Interviewer: The target is a hemerythrin domain-containing protein from Chitinophagaceae.

Target sequence: MKRHVQLQPLSRQHHNGLLAVLLLKKGIKKAASSKEMAAFIFDFWHKDIEEHFKAEENFLVPAVANADCDKALIETLKEEHAVLRSYISLLQHNPRNMEVIEKFTNLLEQHIRFEEKIFFPAAENCLTEEQLTELGKHLHEGDTQNCMNYPVKFWE

Starting binder: DKLRLIKFKVDGVEIEAEVDEDEWETEVELEVDGITFTLIIFPDGEDGKEALVLVEYYDADADEDDVNIKQLYVPLQQ

Predicted complex (target, then binder):
């Protein structure tokens, strides 16, 4: 399904997120330094994911909540955001925890695909064009750096 | 279904793939010159004029599962 133009900014940010997942999966498979991978996750989190989640929570979620949409999807989105934030906290306490790095990587991929395959289509089907246009005024792609440019290339 | 053909090079290897413009992503696996390529293709890469392609490829001569990863922006063709 083609992404509605007003949701495309969020969807394009997911491209960089899936790239980050690929890099992390390769790092895990080759047993790269867990400390280096955690540092990458923190950098990517602070530069990309955190603002992406805030835009969804501040603008997308209220738009869906105030419309006649499937509100159970909001609970799933919020839960996955909360678990991902909890993994960030766990890695801050122990950046050598490869199990948490793997859980973060897998949930991030699952979450992106949940939004693209389930949440966004549901929102597109229940929000009017006027509601989507109003929502889109608050969504921006930002100046997110391509995560392949991260200097400590643990995936190589 | 709105299929578009894209053509690009990865490390000198020419690749052609079809992308479905009506899907958020298209996943393709193909073999060229003994190299297996796994592609994730996003038709909305840049202003709707380029596809974004994430490429994983494995040299068939390698003894280990050492996947190479590339990212490319590829013009959409009619």

All structures and outcomes here are model predictions, untested by experiment.

The first mutant is I40Q. What does it do?

Designer: The binder's Ile40, on strand 4, only grazes the target's Leu22. The mutant is predicted to bind far more tightly and becomes the reference. Gln40 hydrogen-bonds to the target's Arg113, suggesting that a neutral polar side chain suits this spot better than a poorly packed hydrophobic one.

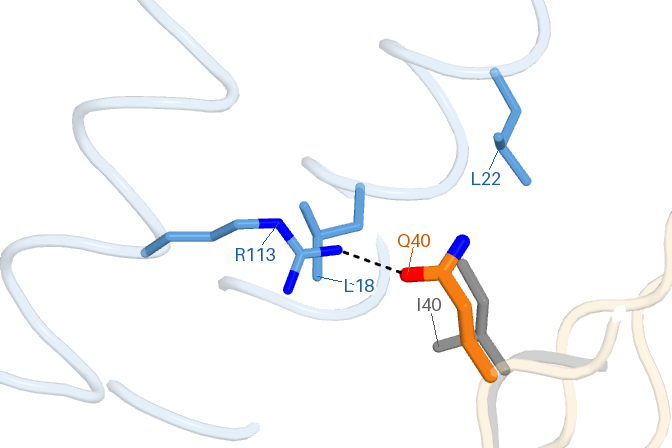
I40Q with target Leu18, Leu22 and Arg113; the old side chain is gray, the new one orange and the target's residues blue. The close-ups each come from a single predicted structure, whose polar contacts are dashed; some don't hold up in repeat predictions, and the text doesn't count them.

Interviewer: With Gln40 in place, what about D44H+D65E+I69L?

Designer: The binder's loop residues Asp44 and Asp65 form salt bridges with target Arg12 and Lys29, respectively. Its Ile69, on strand 6, rests against target Leu22, Leu23 and Lys26. Predicted binding is greatly reduced. Both bridges disappear, His44 lies against target Lys2, and Leu69 misses Leu23. Any of these changes could contribute.

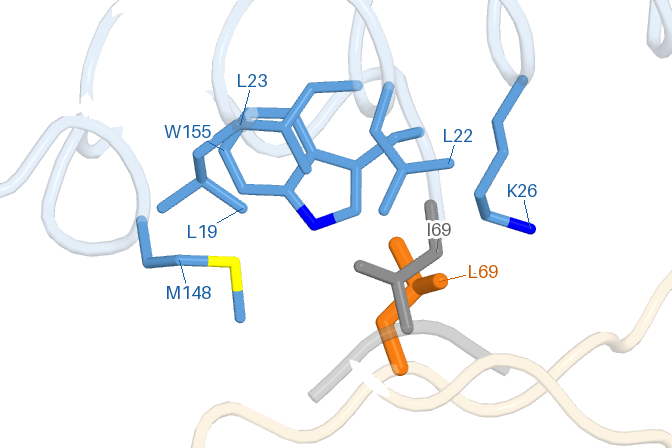
I69L with target Leu22, Leu23, Lys26 and their neighbors.

Interviewer: And I69V alone?

Designer: This trims the isoleucine lying against those three helix residues, and is predicted to weaken binding. Val69 keeps both target leucines but no longer reaches Lys26. Lysine's long hydrocarbon stem offers a packing surface, so isoleucine's extra carbon probably helps fill the site.

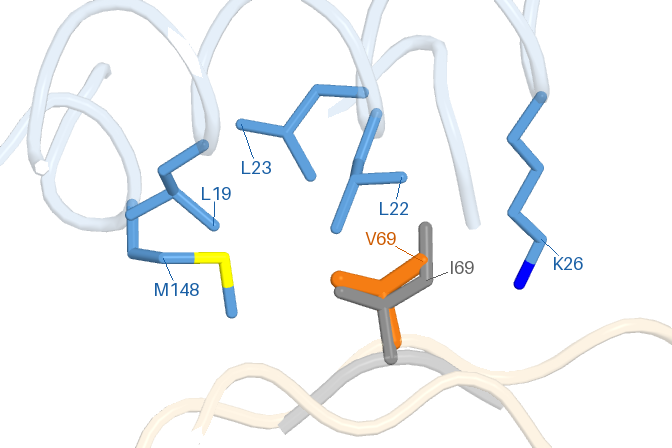
I69V with target Leu19, Leu22, Leu23, Lys26 and Met148.

Interviewer: What happens with V67S?

Designer: Val67, in a binder loop, touches target Lys26 and hydrogen-bonds to it through the backbone. Predicted binding is essentially unchanged, so the reference stays. Serine gives up the packing but keeps the backbone bond, which needs no particular side chain. The bond from binder Gln40 to target Arg113 also goes, so it may not fully explain glutamine's advantage.

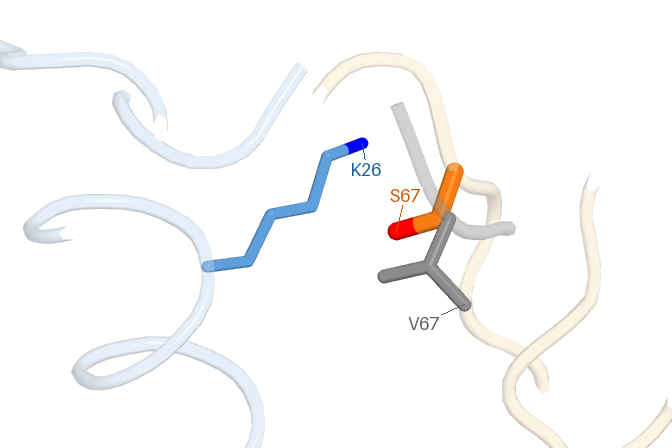
V67S beside target Lys26.

Interviewer: What does Q40E do?

Designer: It puts a charge on the binder residue that hydrogen-bonds to target Arg113. This mutant is less likely to bind, by the model, even though Glu40 forms a salt bridge with that arginine. The binder's Glu25 and Glu27 already pair with Arg113, so a third acid may crowd too much negative charge together.

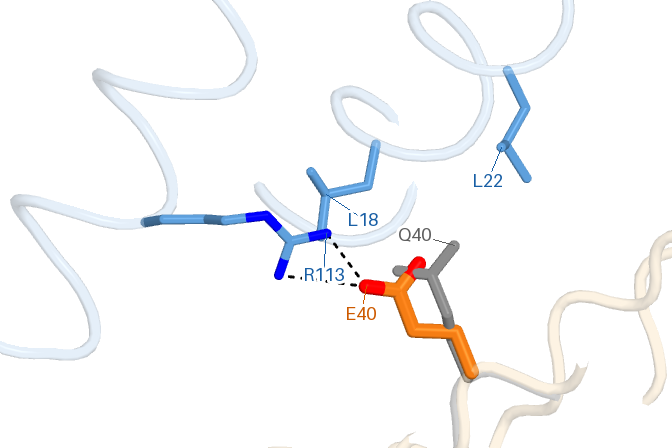
Q40E with target Leu18, Leu22 and Arg113.

Interviewer: How about the charge reversal E23K?

Designer: The binder's loop residue Glu23 hydrogen-bonds to the backbone of target Met1. The swap leaves predicted binding about the same. Lys23 finds no lasting partner, which suggests the original bond adds little.

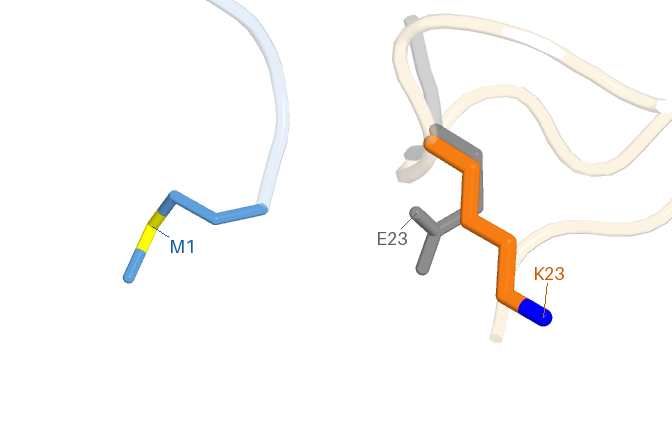
E23K near target Met1.

Interviewer: And D65Q?

Designer: Binder Asp65 leans on target Lys29 and pairs with its charge. The mutant is about as likely to bind as the reference, by the model. Gln65 only brushes target Lys26 and Lys29, so the bridge seems dispensable, as ion pairs exposed to water often are.

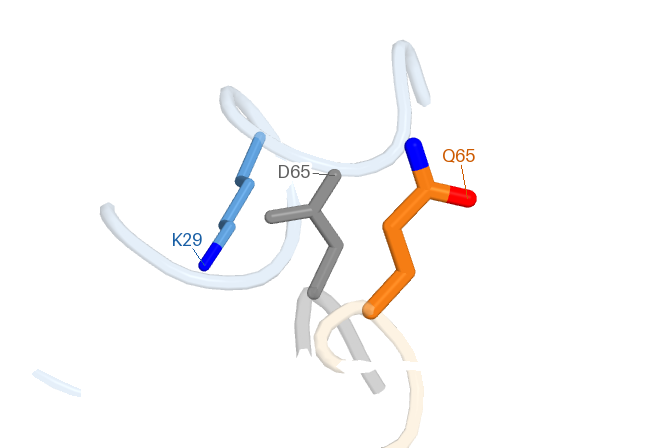
D65Q near target Lys29.

Interviewer: What about E23N?

Designer: This also replaces the glutamate bonded to target Met1, and predicted binding is unchanged. Asn23 hardly reaches Met1, reinforcing the idea that this side chain matters little.

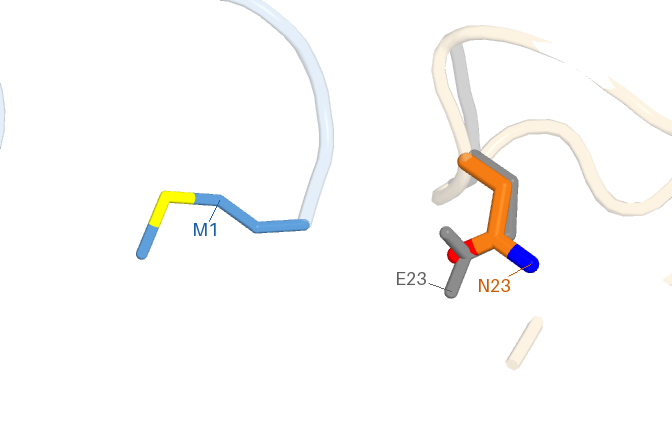
E23N with target Met1.

Interviewer: What does D22Y bring?

Designer: Asp22, in the same binder loop, makes backbone-to-backbone hydrogen bonds with target Met1 and Lys2. The swap is predicted neither to strengthen nor to weaken binding. Tyr22 keeps those bonds and adds packing against Lys2, so the main chain probably does the work here.

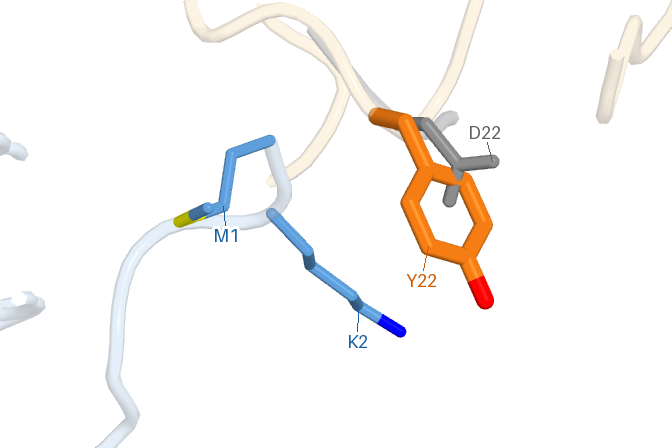
D22Y with target Met1 and Lys2.

Interviewer: And a tyrosine on strand 6, Q71Y?

Designer: Binder Gln71 hydrogen-bonds to target Asn146. The swap is predicted to destabilize the complex. Tyr71 trades that bond for packing against target Leu19 and Asn146, while binder Asp44 loses its hold on target Gln8 and Arg12. The bulky ring may shift how the binder sits.

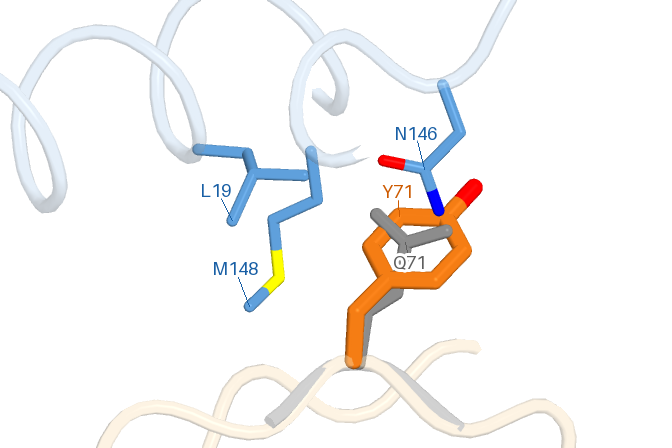
Q71Y with target Leu19, Asn146 and Met148.

Interviewer: How does G45Y fare?

Designer: Gly45, in a binder loop, makes only glancing contact with target Arg12. The mutant is predicted to bind more weakly. Tyr45 settles against target Arg12 and His15, but binder residues 22 and 23 lose hydrogen bonds to the target's N-terminus. Accommodating the ring may cost more than its contacts return.

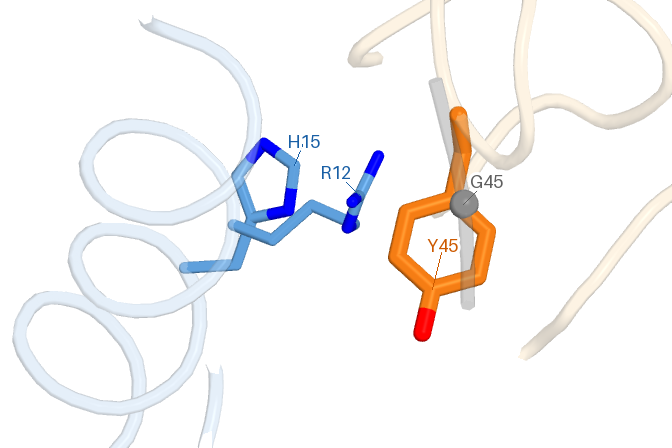
G45Y with target Arg12 and His15.

Interviewer: What about D22N+E64M+D65Y?

Designer: All are in binder loops: Asp22 bonds to the target's N-terminal backbone, Glu64 skims target Lys29, and Asp65 pairs with that lysine. Predicted binding holds steady. Asn22 retains the backbone bonds, Met64 has no stable contact, and Tyr65 lies against Lys29. These positions appear permissive.

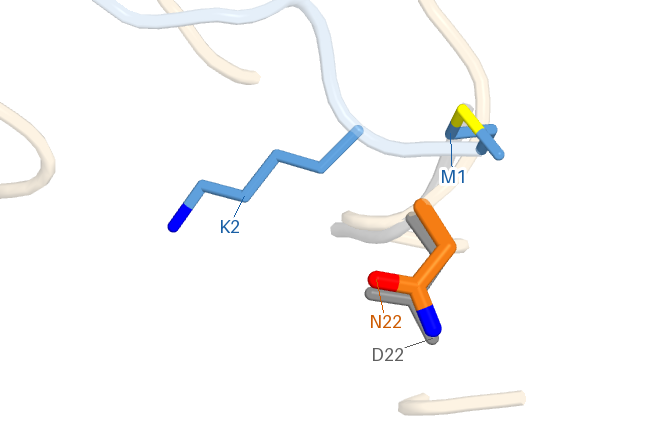
D22N with target Met1 and Lys2.

Interviewer: And D22F+E23G+I69Y?

Designer: Binder Asp22 and Glu23 hold the target's N-terminus, while Ile69 sits on target Leu22, Leu23 and Lys26. By the model, this mutant is far less likely to bind. It cannot be placed reliably on the target, so there are no contacts to interpret. Tyrosine may be too large at position 69, but the other swaps could share the blame.

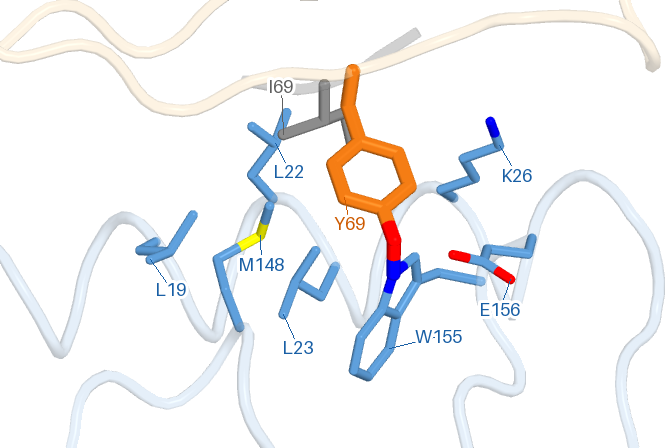
I69Y with target Leu22, Leu23, Lys26 and surrounding residues.

Interviewer: What does E21W do?

Designer: The binder's loop residue Glu21 scarcely meets target Lys2. Predicted binding is about the same, and the reference still carries only I40Q. Trp21 is just as peripheral, apparently finding no surface to bury its ring against.

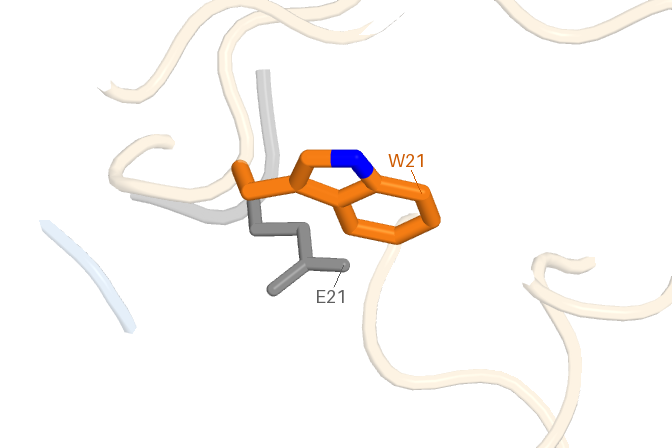
E21W, with no target residue close enough to be drawn.

Interviewer: How about W24F+D65A+V67S?

Designer: In the reference, the binder's loop residue Trp24 lies against target Leu18, Glu116 and Lys117. Binder Asp65 pairs with target Lys29, and Val67 holds target Lys26. Together the swaps are predicted to stabilize the complex, and this mutant becomes the reference.

Phe24 nestles among target His14, His15, Leu18 and Glu116. Ala65 touches target Lys30, Ser67 keeps the backbone bond, and binder Glu56 takes over the bridge to Lys29. The smaller ring may fit better beside the histidines. V67S alone makes little difference, but neither other swap appears separately, so the credit belongs to the combination.

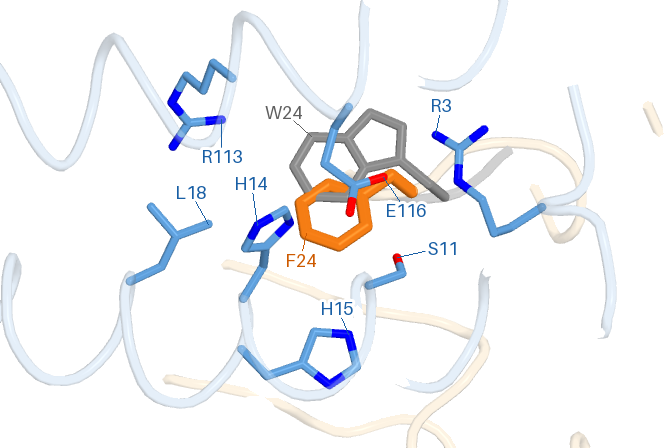
W24F with target His14, His15, Leu18, Glu116 and nearby residues.

Interviewer: From that reference, what does L54N do?

Designer: Binder Leu54, on strand 5, contacts target Leu19. There is no appreciable change in predicted binding. Asn54 only skims target Leu19 and Leu22, so the leucine's packing seems to contribute little in this setting.

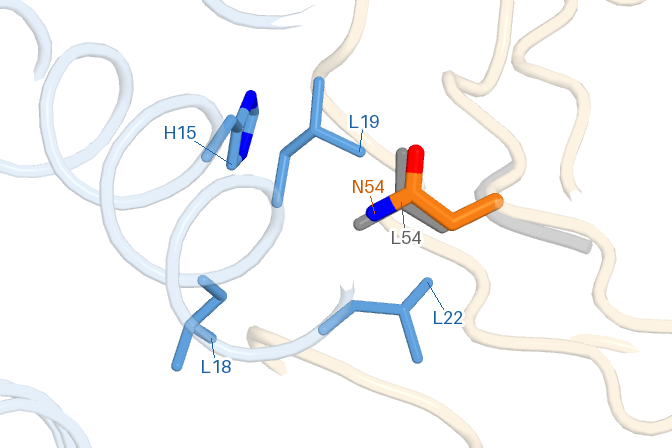
L54N with target His15, Leu18, Leu19 and Leu22.

Interviewer: And G45L+L54H+Q71E?

Designer: Binder Gly45 now grazes target His15, Leu54 touches target Leu19, and Gln71 bonds to target Asn146. The mutant is predicted to bind about as tightly, so the reference stands. Leu45 meets target Arg12, His54 spreads across target His15, Leu19 and Leu22, and Glu71 keeps the Asn146 bond. Binder Asp44 and Glu56 lose their salt bridges, perhaps offsetting the added packing.

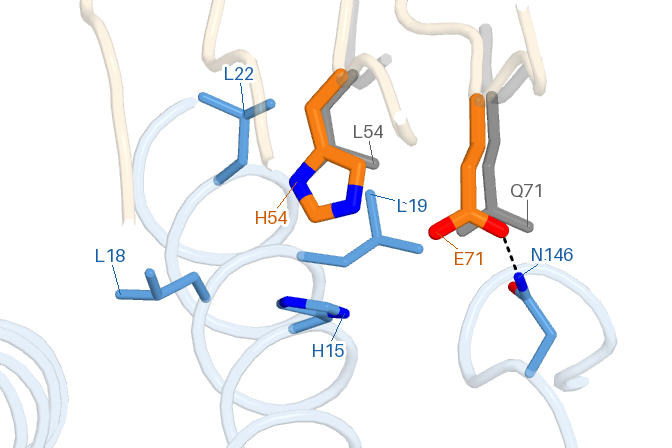
L54H+Q71E with target His15, Leu18, Leu19, Leu22 and Asn146.

Interviewer: Which design is best overall?

Designer: The one carrying I40Q+W24F+D65A+V67S. It is predicted to bind far more tightly than the starting binder, with a confidently modelled interface.

Its sequence: DKLRLIKFKVDGVEIEAEVDEDEFETEVELEVDGITFTLQIFPDGEDGKEALVLVEYYDADADEADSNIKQLYVPLQQ

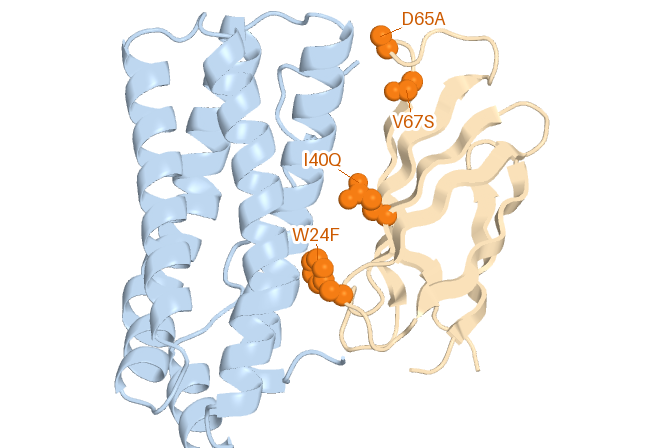
The whole final complex, with the target pale blue, the binder pale orange and side chains that differ from the start as orange spheres.

Interviewer: What does this target want from a binder?

Designer: The predictions favor closely fitted hydrophobic side chains along the target helix from His14 to Lys26. The binder's Phe24, Phe42 and Leu52 cover the region around target His15 and Leu18. Its Ile69 covers target Leu22, Leu23, Lys26 and Met148; valine falls short there, and leucine and tyrosine appear only in combinations with greatly reduced predicted binding.

Around that patch, the favored design is polar. Binder Glu25 and Glu27 pair with target Arg113, Asp44 and Asp47 with target Arg12, and Glu56 with target Lys29. Neutral glutamine at binder position 40 gives the clearest single gain, and position 71 seems to suit a slender hydrogen-bonding partner for target Asn146. Binder positions 22 and 67 bond through their backbones and tolerate other side chains, as do 21, 23, 54 and 65.

The predictions argue against another acid at position 40, a shorter side chain at 69, and tyrosine at 45 or 71. An added contact seems to help only when the rest of the interface can accommodate it.